# Minibinder design against a Flavobacteriales carrier domain

The target was the carrier domain-containing protein from Flavobacteriales bacterium.

Target sequence: MSLNEVTLRERVRAALAPRLAEMGLTQADVGDGMSLTQSGVLDSFALMELIGGLEQALGVELDFEAIEPERITTVKGLASAFAQALAA

Starting binder sequence: SNNLSKSEKKKLEKKIKNIRRYIKKVRKFIKKLEEEDDEDDEEAKELLEFYKDALEELKELLEIVEKILNQ

Co-folded model of the target and the binder:
Amino acid sequence: MSLNEVTLRERVRAALAPRLAEMGLTQADVGDGMSLTQSGVLDSFALMELIGGLEQALGVELDFEAIEPERITTVKGLASAFAQALAA
Amino acid sequence: SNNLSKSEKKKLEKKIKNIRRYIKKVRKFIKKLEEEDDEDDEEAKELLEFYKDALEELKELLEIVEKILNQ
Repeated sequence: MSLNEVTLRERVRAALAPRLAEMGLTQADVGDGMSLTQSGVLDSFALMELIGGLEQALGVELDFEAIEPERITTVKGLASAFAQALAA
Repeated sequence: SNNLSKSEKKKLEKKIKNIRRYIKKVRKFIKKLEEEDDEDDEEAKELLEFYKDALEELKELLEIVEKILNQ
């Protein structure tokens, strides 16, 4: 795991924080590999809003042609996808 | 339709642009999942339905926001 991915996981978790608070959850309730979709932490629209917000904050756009659909459903997968986009 | 302030119109136009961008991205994932030839992959089927639900919600939201902008 690269240093950039550690920082990006922290950014993803910061973006999740308002949603977690609404649900009465904390960061400790969310593992890096936990499916955010199957767990119910994010519904389909909330996931797209999270990605769009991260794209704006980081100044990059994810290319959905270049990533697999299941990759963006976890904290670590999102961080990895954004690390890849930032390296390009 | 012109009861909206200039600032409110700009916010709605930005929202429309973002929704359309999300629709394009979600359609790409749907296409990838539909092109899978493993019909026994239940996780892929669940993701497909998840992204199809996302697409429908985004389309509904787009219609609502466009209607507000054009009032």

All structures and binding changes here were predicted by a computational model, and none was measured.

## The binder's aromatic residues

The first step, F50L/Y51T, was predicted to be highly damaging. On the binder's second helix, Phe50 had lain against target Thr37, Asp43, Ser44 and Leu47, while Tyr51 had touched target Pro69 and hydrogen-bonded to its backbone. With both rings gone, the model could not place the binder reliably, and the starting design remained the reference.

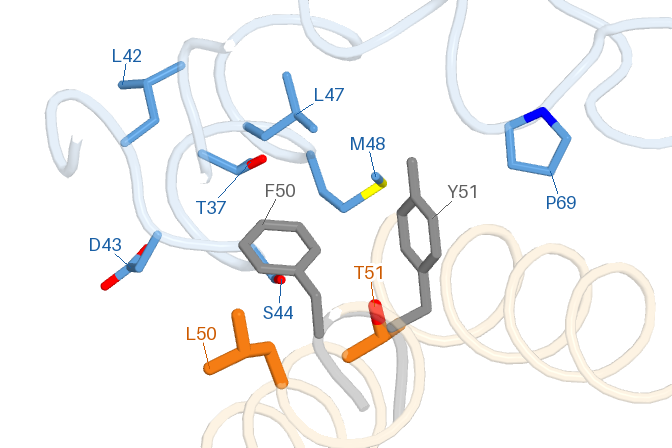
F50L/Y51T near target Thr37, Asp43, Ser44, Leu47 and Pro69, with old side chains gray, new ones orange and target residues blue. The close-ups each come from a single predicted structure, whose polar contacts are dashed; the discussion ignores those that don't recur across predictions.

With F29S, computed binding fell sharply. Phe29, on the binder's first helix, had been nestled among target Phe64, Ile67, Glu68, Pro69 and Ile72. A small, polar serine presumably could not cover this largely greasy patch, and no dependable complex emerged.

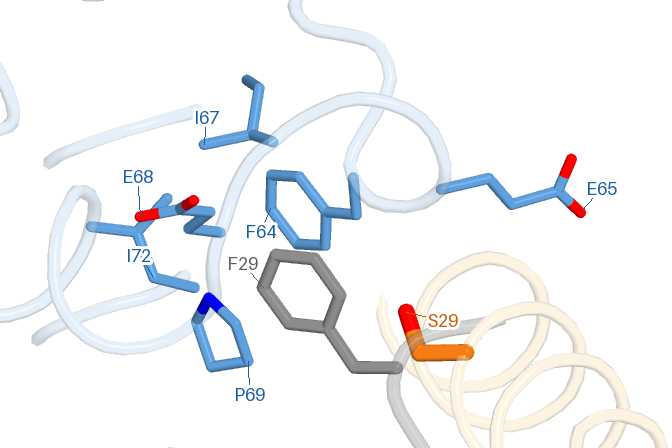
F29S beside target Phe64, Ile67, Pro69 and Ile72.

F29Y/L58R made the design far less likely to bind, by the model. It added a hydroxyl to the same ring and put a charge where binder Leu58 had met target Phe45. The binding arrangement was again uncertain, and either substitution could have been responsible.

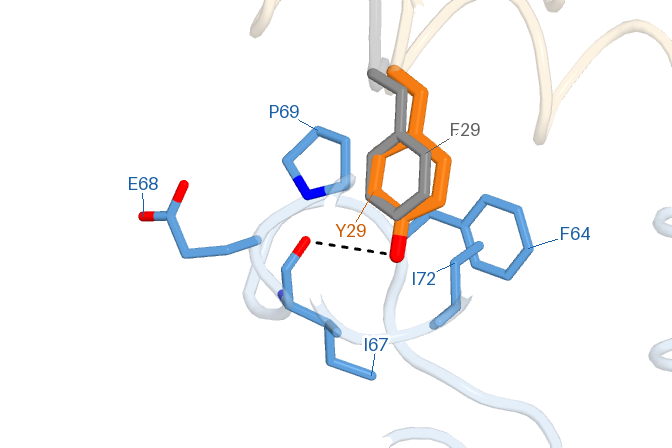
F29Y with target Phe64, Ile67, Pro69 and Ile72.

The Y22F/Y51F variant was predicted to bind more tightly. Binder Tyr22 had touched target Met48 and Gly52, whereas Phe22 reached Leu47, Met48, Ile51 and Phe64. Binder Phe51 gave up the hydrogen bond to target Pro69 and settled against target Leu47 and Ile72. Shedding the hydroxyls probably suited these nonpolar surroundings, though the two contributions could not be separated. This design became the reference.

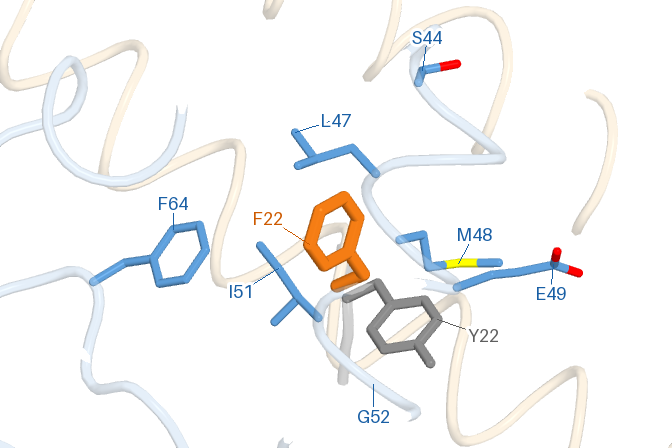
Y22F among target Leu47, Met48, Ile51, Gly52 and Phe64.

## Around target Gln38 and the Glu55 to Ile72 stretch

E46I was predicted to be tolerated, with essentially no change. Binder Glu46 traded its hydrogen bond to target Gln38 for a nonpolar contact with the same residue, suggesting that the bond mattered little. The reference kept glutamate.

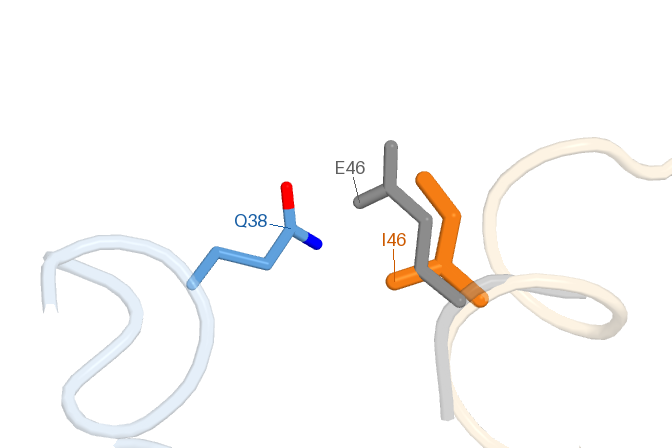
E46I next to target Gln38.

Computed binding went up with K25M. Binder Lys25 had formed salt bridges with target Glu55 and Glu61 and a hydrogen bond to the Leu62 backbone. Methionine lost these but lay against target Phe64 and Ile72, while binder Arg21 took over the Leu62 bond and contacts with Glu61. A flexible, uncharged chain apparently fitted better here, with a neighbor handling the polar partners. Met25 joined the reference.

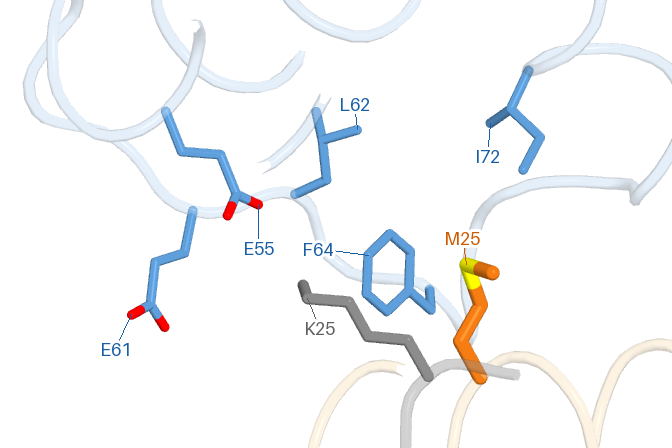
K25M with target Glu55, Glu61, Leu62, Phe64 and Ile72.

L33Y/E43R was computed to be strongly unfavorable. Binder Tyr33 kept leucine's contact with target Pro69 and added a hydrogen bond to Glu70. Binder Arg43 bonded through its backbone to target Gln38, which Glu43 had only grazed. However, binder Lys32 lost its bonds to the backbone of target Glu65 and Ile67. That may have contributed, but the contacts did not clearly explain so large a drop, and the pair was discarded.

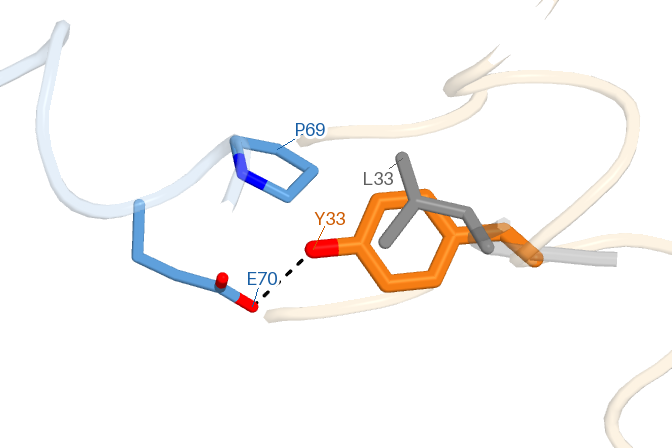
L33Y beside target Pro69 and Glu70.

The F29W variant was predicted to bind more weakly. Like phenylalanine, tryptophan touched target Pro69 and Ile72, and it also hydrogen-bonded to the Ile67 backbone. Meanwhile binder Lys32 lost its bond to that backbone and Met25 lost target Ile72, so the larger ring may have displaced its neighbors. Phe29 stayed.

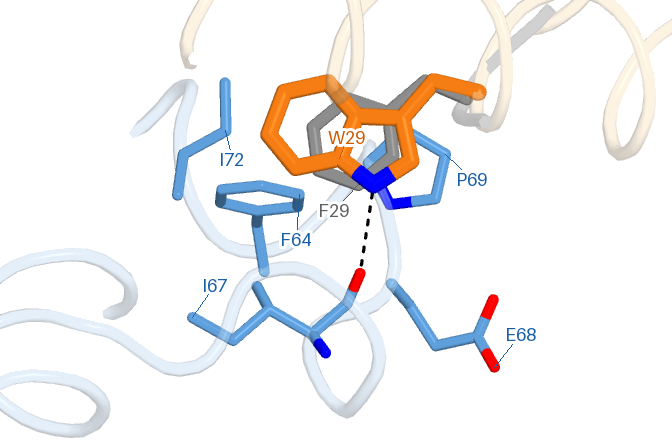
F29W among target Phe64, Ile67, Pro69 and Ile72.

## The second helix and the target's Ser44 to Met48 surface

E57D/L58Y was predicted to be advantageous. The shorter binder Asp57 preserved glutamate's hydrogen bond to target Ser44 and its contact with Phe45. Binder Tyr58 covered target Phe45 and Met48, as leucine had, and extended to Ser44, bonding to its backbone. Broader coverage was a plausible cause, although this step did not isolate it. Both substitutions entered the reference.

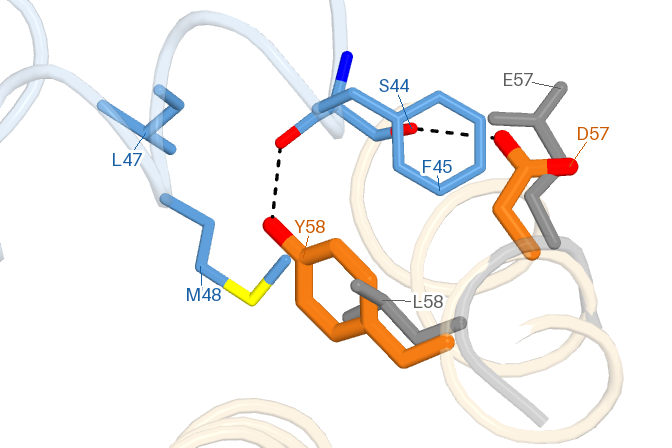
E57D/L58Y facing target Ser44, Phe45 and Met48.

L61I left computed binding about level. Either isomer at this binder position rested on target Phe45, so the branching seemed unimportant. Leucine was retained.

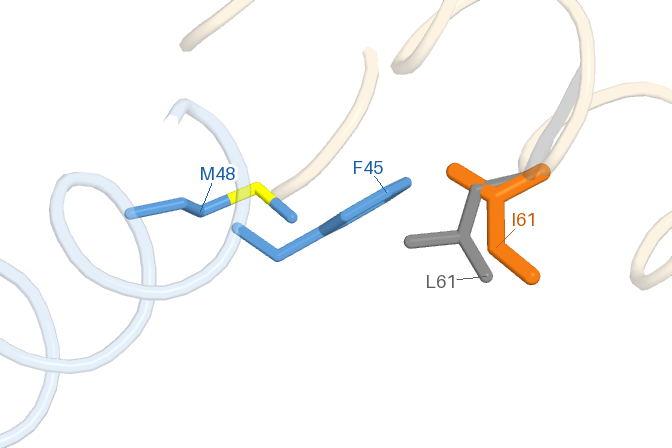
L61I near target Phe45 and Met48.

With E43D, the design was about as likely to bind as the reference, by the model. Binder Asp43 made a hydrogen bond to target Gln38, which glutamate had scarcely reached. An exposed bond competes with water and may have been worth little, and the substitution was not kept.

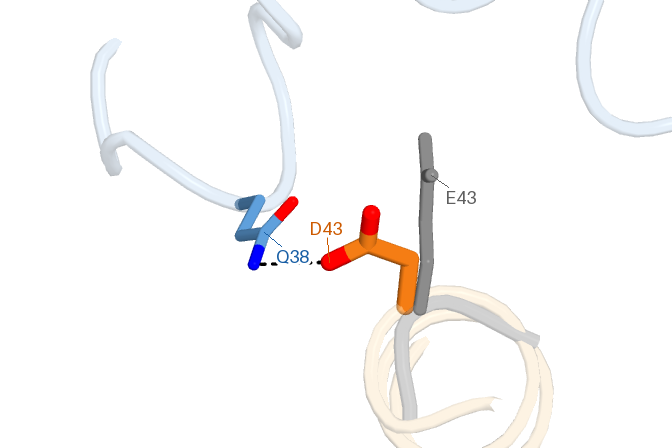
E43D next to target Gln38.

## The Met48, Phe64 and Pro69 surfaces

Computed binding went down with F22Y/L47R. Binder Tyr22 kept the ring contacts with target Met48, Ile51 and Phe64 and added hydrogen bonds to Glu55 and the Gly52 backbone. Binder Arg47 touched target Pro69 and Glu70, as leucine had. The contacts gave no clear cause, though both substitutions brought polar groups to nonpolar surfaces. Neither was adopted.

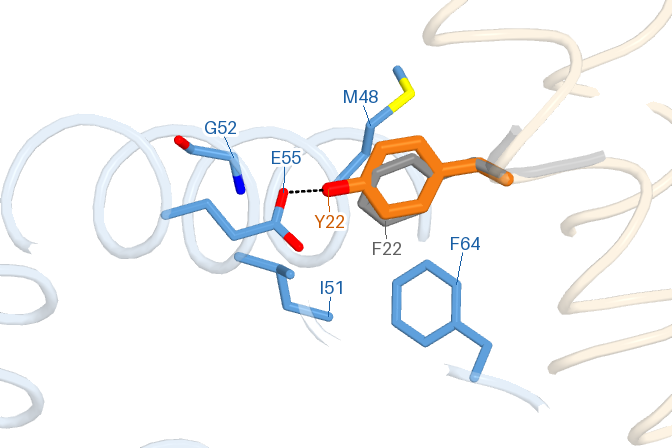
F22Y with target Met48, Ile51, Gly52, Glu55 and Phe64.

Y58F was computed to be roughly neutral. Binder Phe58 lost the bond to the target's Ser44 backbone but still covered Ser44, Phe45 and Met48, implying that the hydroxyl was dispensable. The reference kept tyrosine.

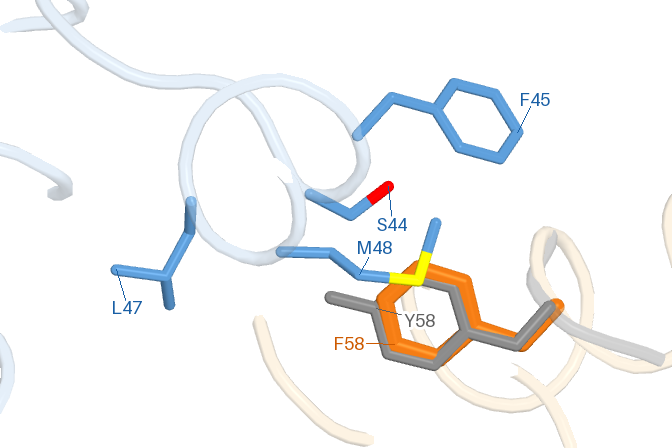
Y58F against target Ser44, Phe45 and Met48.

The N18F/F22D variant was predicted to bind much more weakly. Binder Asn18 had brushed target Met48, and Phe18 found no lasting partner. Binder Asp22 held on to target Met48 but lost Ile51 and Phe64. Replacing a ring with a charge on this hydrophobic patch was the likelier cause, though the pairing left that unproven.

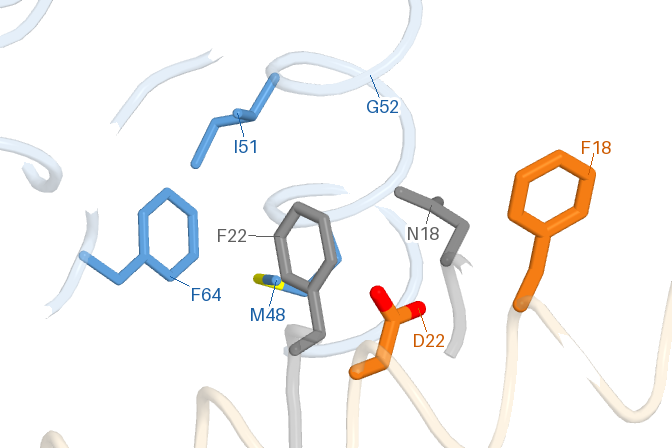
N18F/F22D near target Met48, Ile51 and Phe64.

F29Y, this time alone, was predicted to be severely damaging. The binder's ring still met target Glu68, Pro69 and Ile72, and it gained Phe64 and a bond to the Ile67 backbone, while binder Lys32 lost target Pro69. These shifts hardly accounted for the size of the effect. Together with serine and tryptophan, the result suggested a site selective for phenylalanine's shape and lack of polar groups.

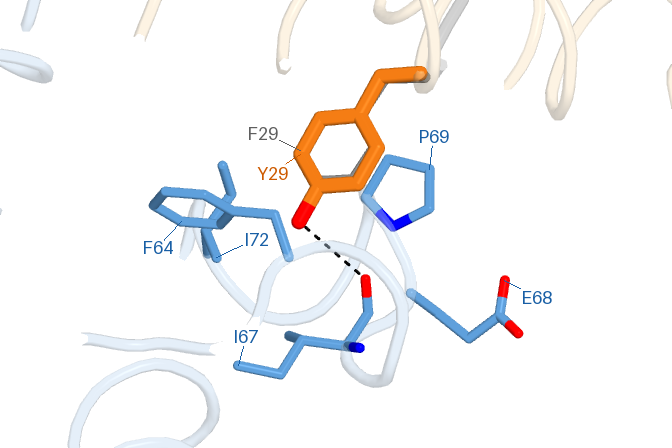
F29Y among target Phe64, Ile67, Glu68, Pro69 and Ile72.

L47K sent computed binding steeply down. Binder Lys47 formed a salt bridge with target Glu70 but gave up leucine's contact with Pro69, which binder Lys32 also lost. Nonpolar cover of the proline appeared more valuable than a charge pair. Arginine, in its milder paired result, had kept that contact.

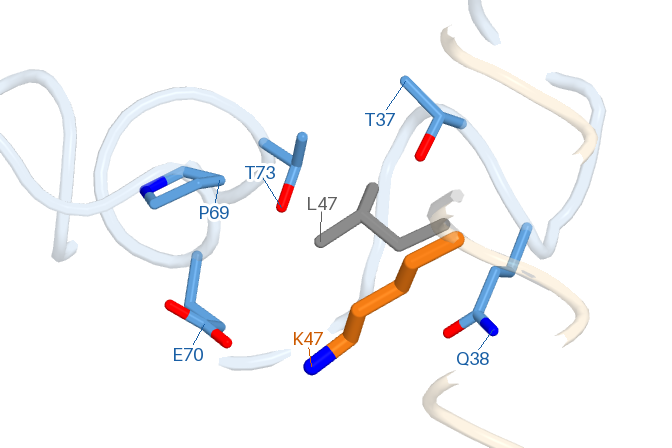
L47K beside target Pro69 and Glu70.

R21F left the design much less likely to bind, by the model. Binder Arg21 had made a salt bridge with target Glu55 and lain along Glu61 and Phe64. Phenylalanine offered these acidic residues no countercharge, which may explain why no reliable binding geometry was found.

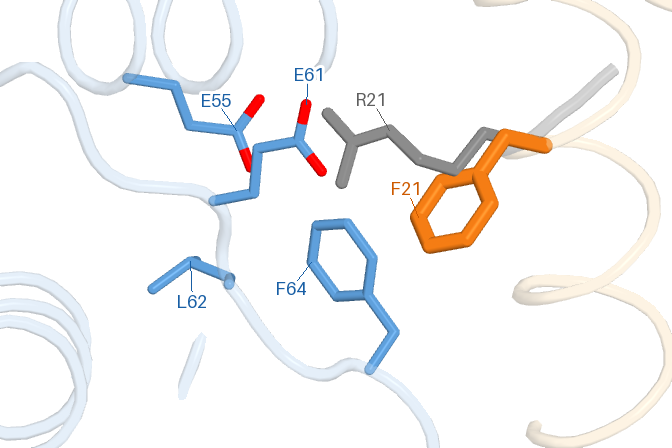
R21F with target Glu55, Glu61, Leu62 and Phe64.

Y58L was computed to be unfavorable. Binder Leu58 still touched target Phe45 and Met48 but no longer reached Ser44, and binder Asp57 lost its own bond to that serine. Since phenylalanine had been tolerated, the aromatic ring probably supplied the benefit of the earlier E57D/L58Y step. The reference was unchanged.

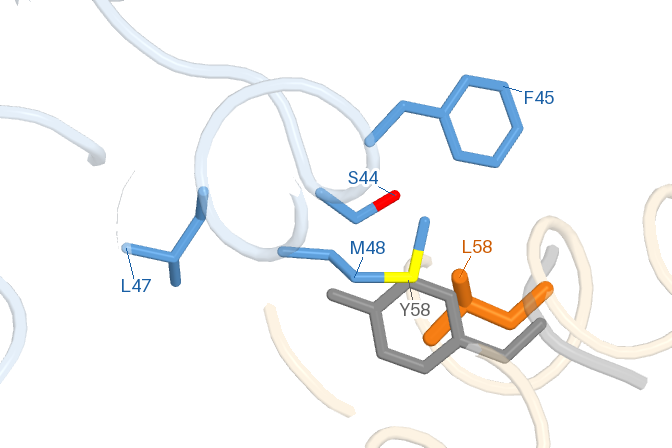
Y58L facing target Ser44, Phe45 and Met48.

The K28R variant was predicted to bind more tightly. Binder Arg28 kept lysine's contact and salt bridge with target Glu65 and added hydrogen bonds to the backbone of Phe64, Glu65 and Ile67. Its guanidinium group can donate bonds in several directions, which likely suited these clustered carbonyls. This design became the reference.

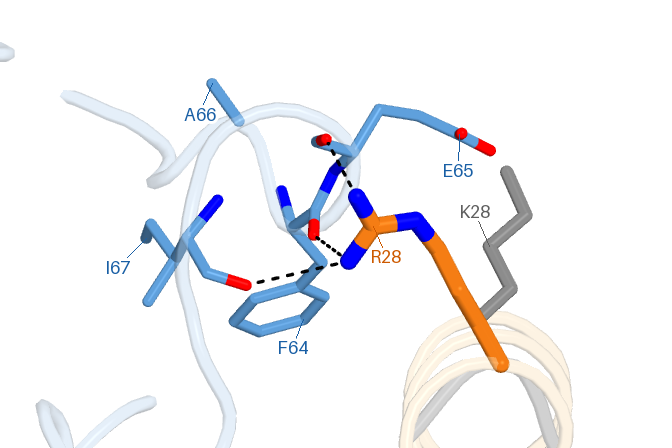
K28R alongside target Phe64, Glu65, Ala66 and Ile67.

## The complete interface

The best design carried Y22F/K25M/K28R/Y51F/E57D/L58Y. It was predicted to bind far more tightly than the starting design, and its interface was modelled with confidence.

Final binder sequence: SNNLSKSEKKKLEKKIKNIRRFIKMVRRFIKKLEEEDDEDDEEAKELLEFFKDALEDYKELLEIVEKILNQ

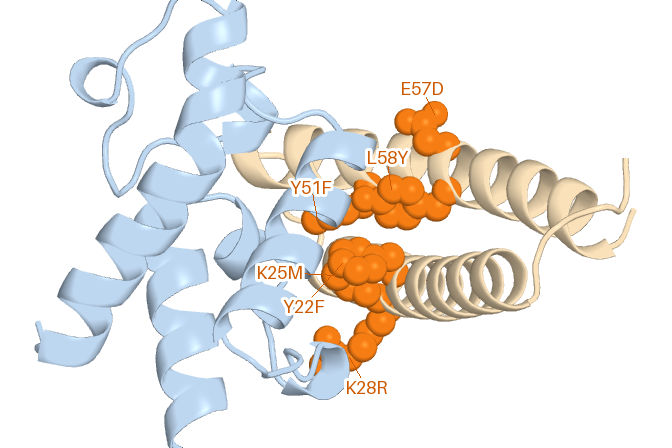
The final complex, with the target pale blue, the binder pale orange and side chains that differ from the start as orange spheres.

## What the target wanted from a binder

The predictions favored a hydrophobic center. On the binder's first helix, that meant Phe22 against target Met48, Ile51 and Phe64, Met25 against Phe64 and Ile72, and above all Phe29 against Pro69 and Ile72. On the second helix, it meant Leu47 over target Pro69 and either aromatic ring at position 58 over Ser44, Phe45 and Met48. Rings at binder positions 50 and 51 also appeared useful, although they were only changed in pairs.

At the acidic rim, the model preferred arginine at binder position 21, facing target Glu55, and at 28, reaching Glu65 and the nearby backbone. Binder positions 43, 46 and 61 tolerated the single substitutions tried.

The predictions argued against serine, tyrosine or tryptophan at binder position 29, phenylalanine at 21, a positive charge at 47 and leucine at 58, and less directly against polar groups at 22. A new hydrogen bond or salt bridge did not reliably improve computed binding, especially when it disturbed nonpolar contacts.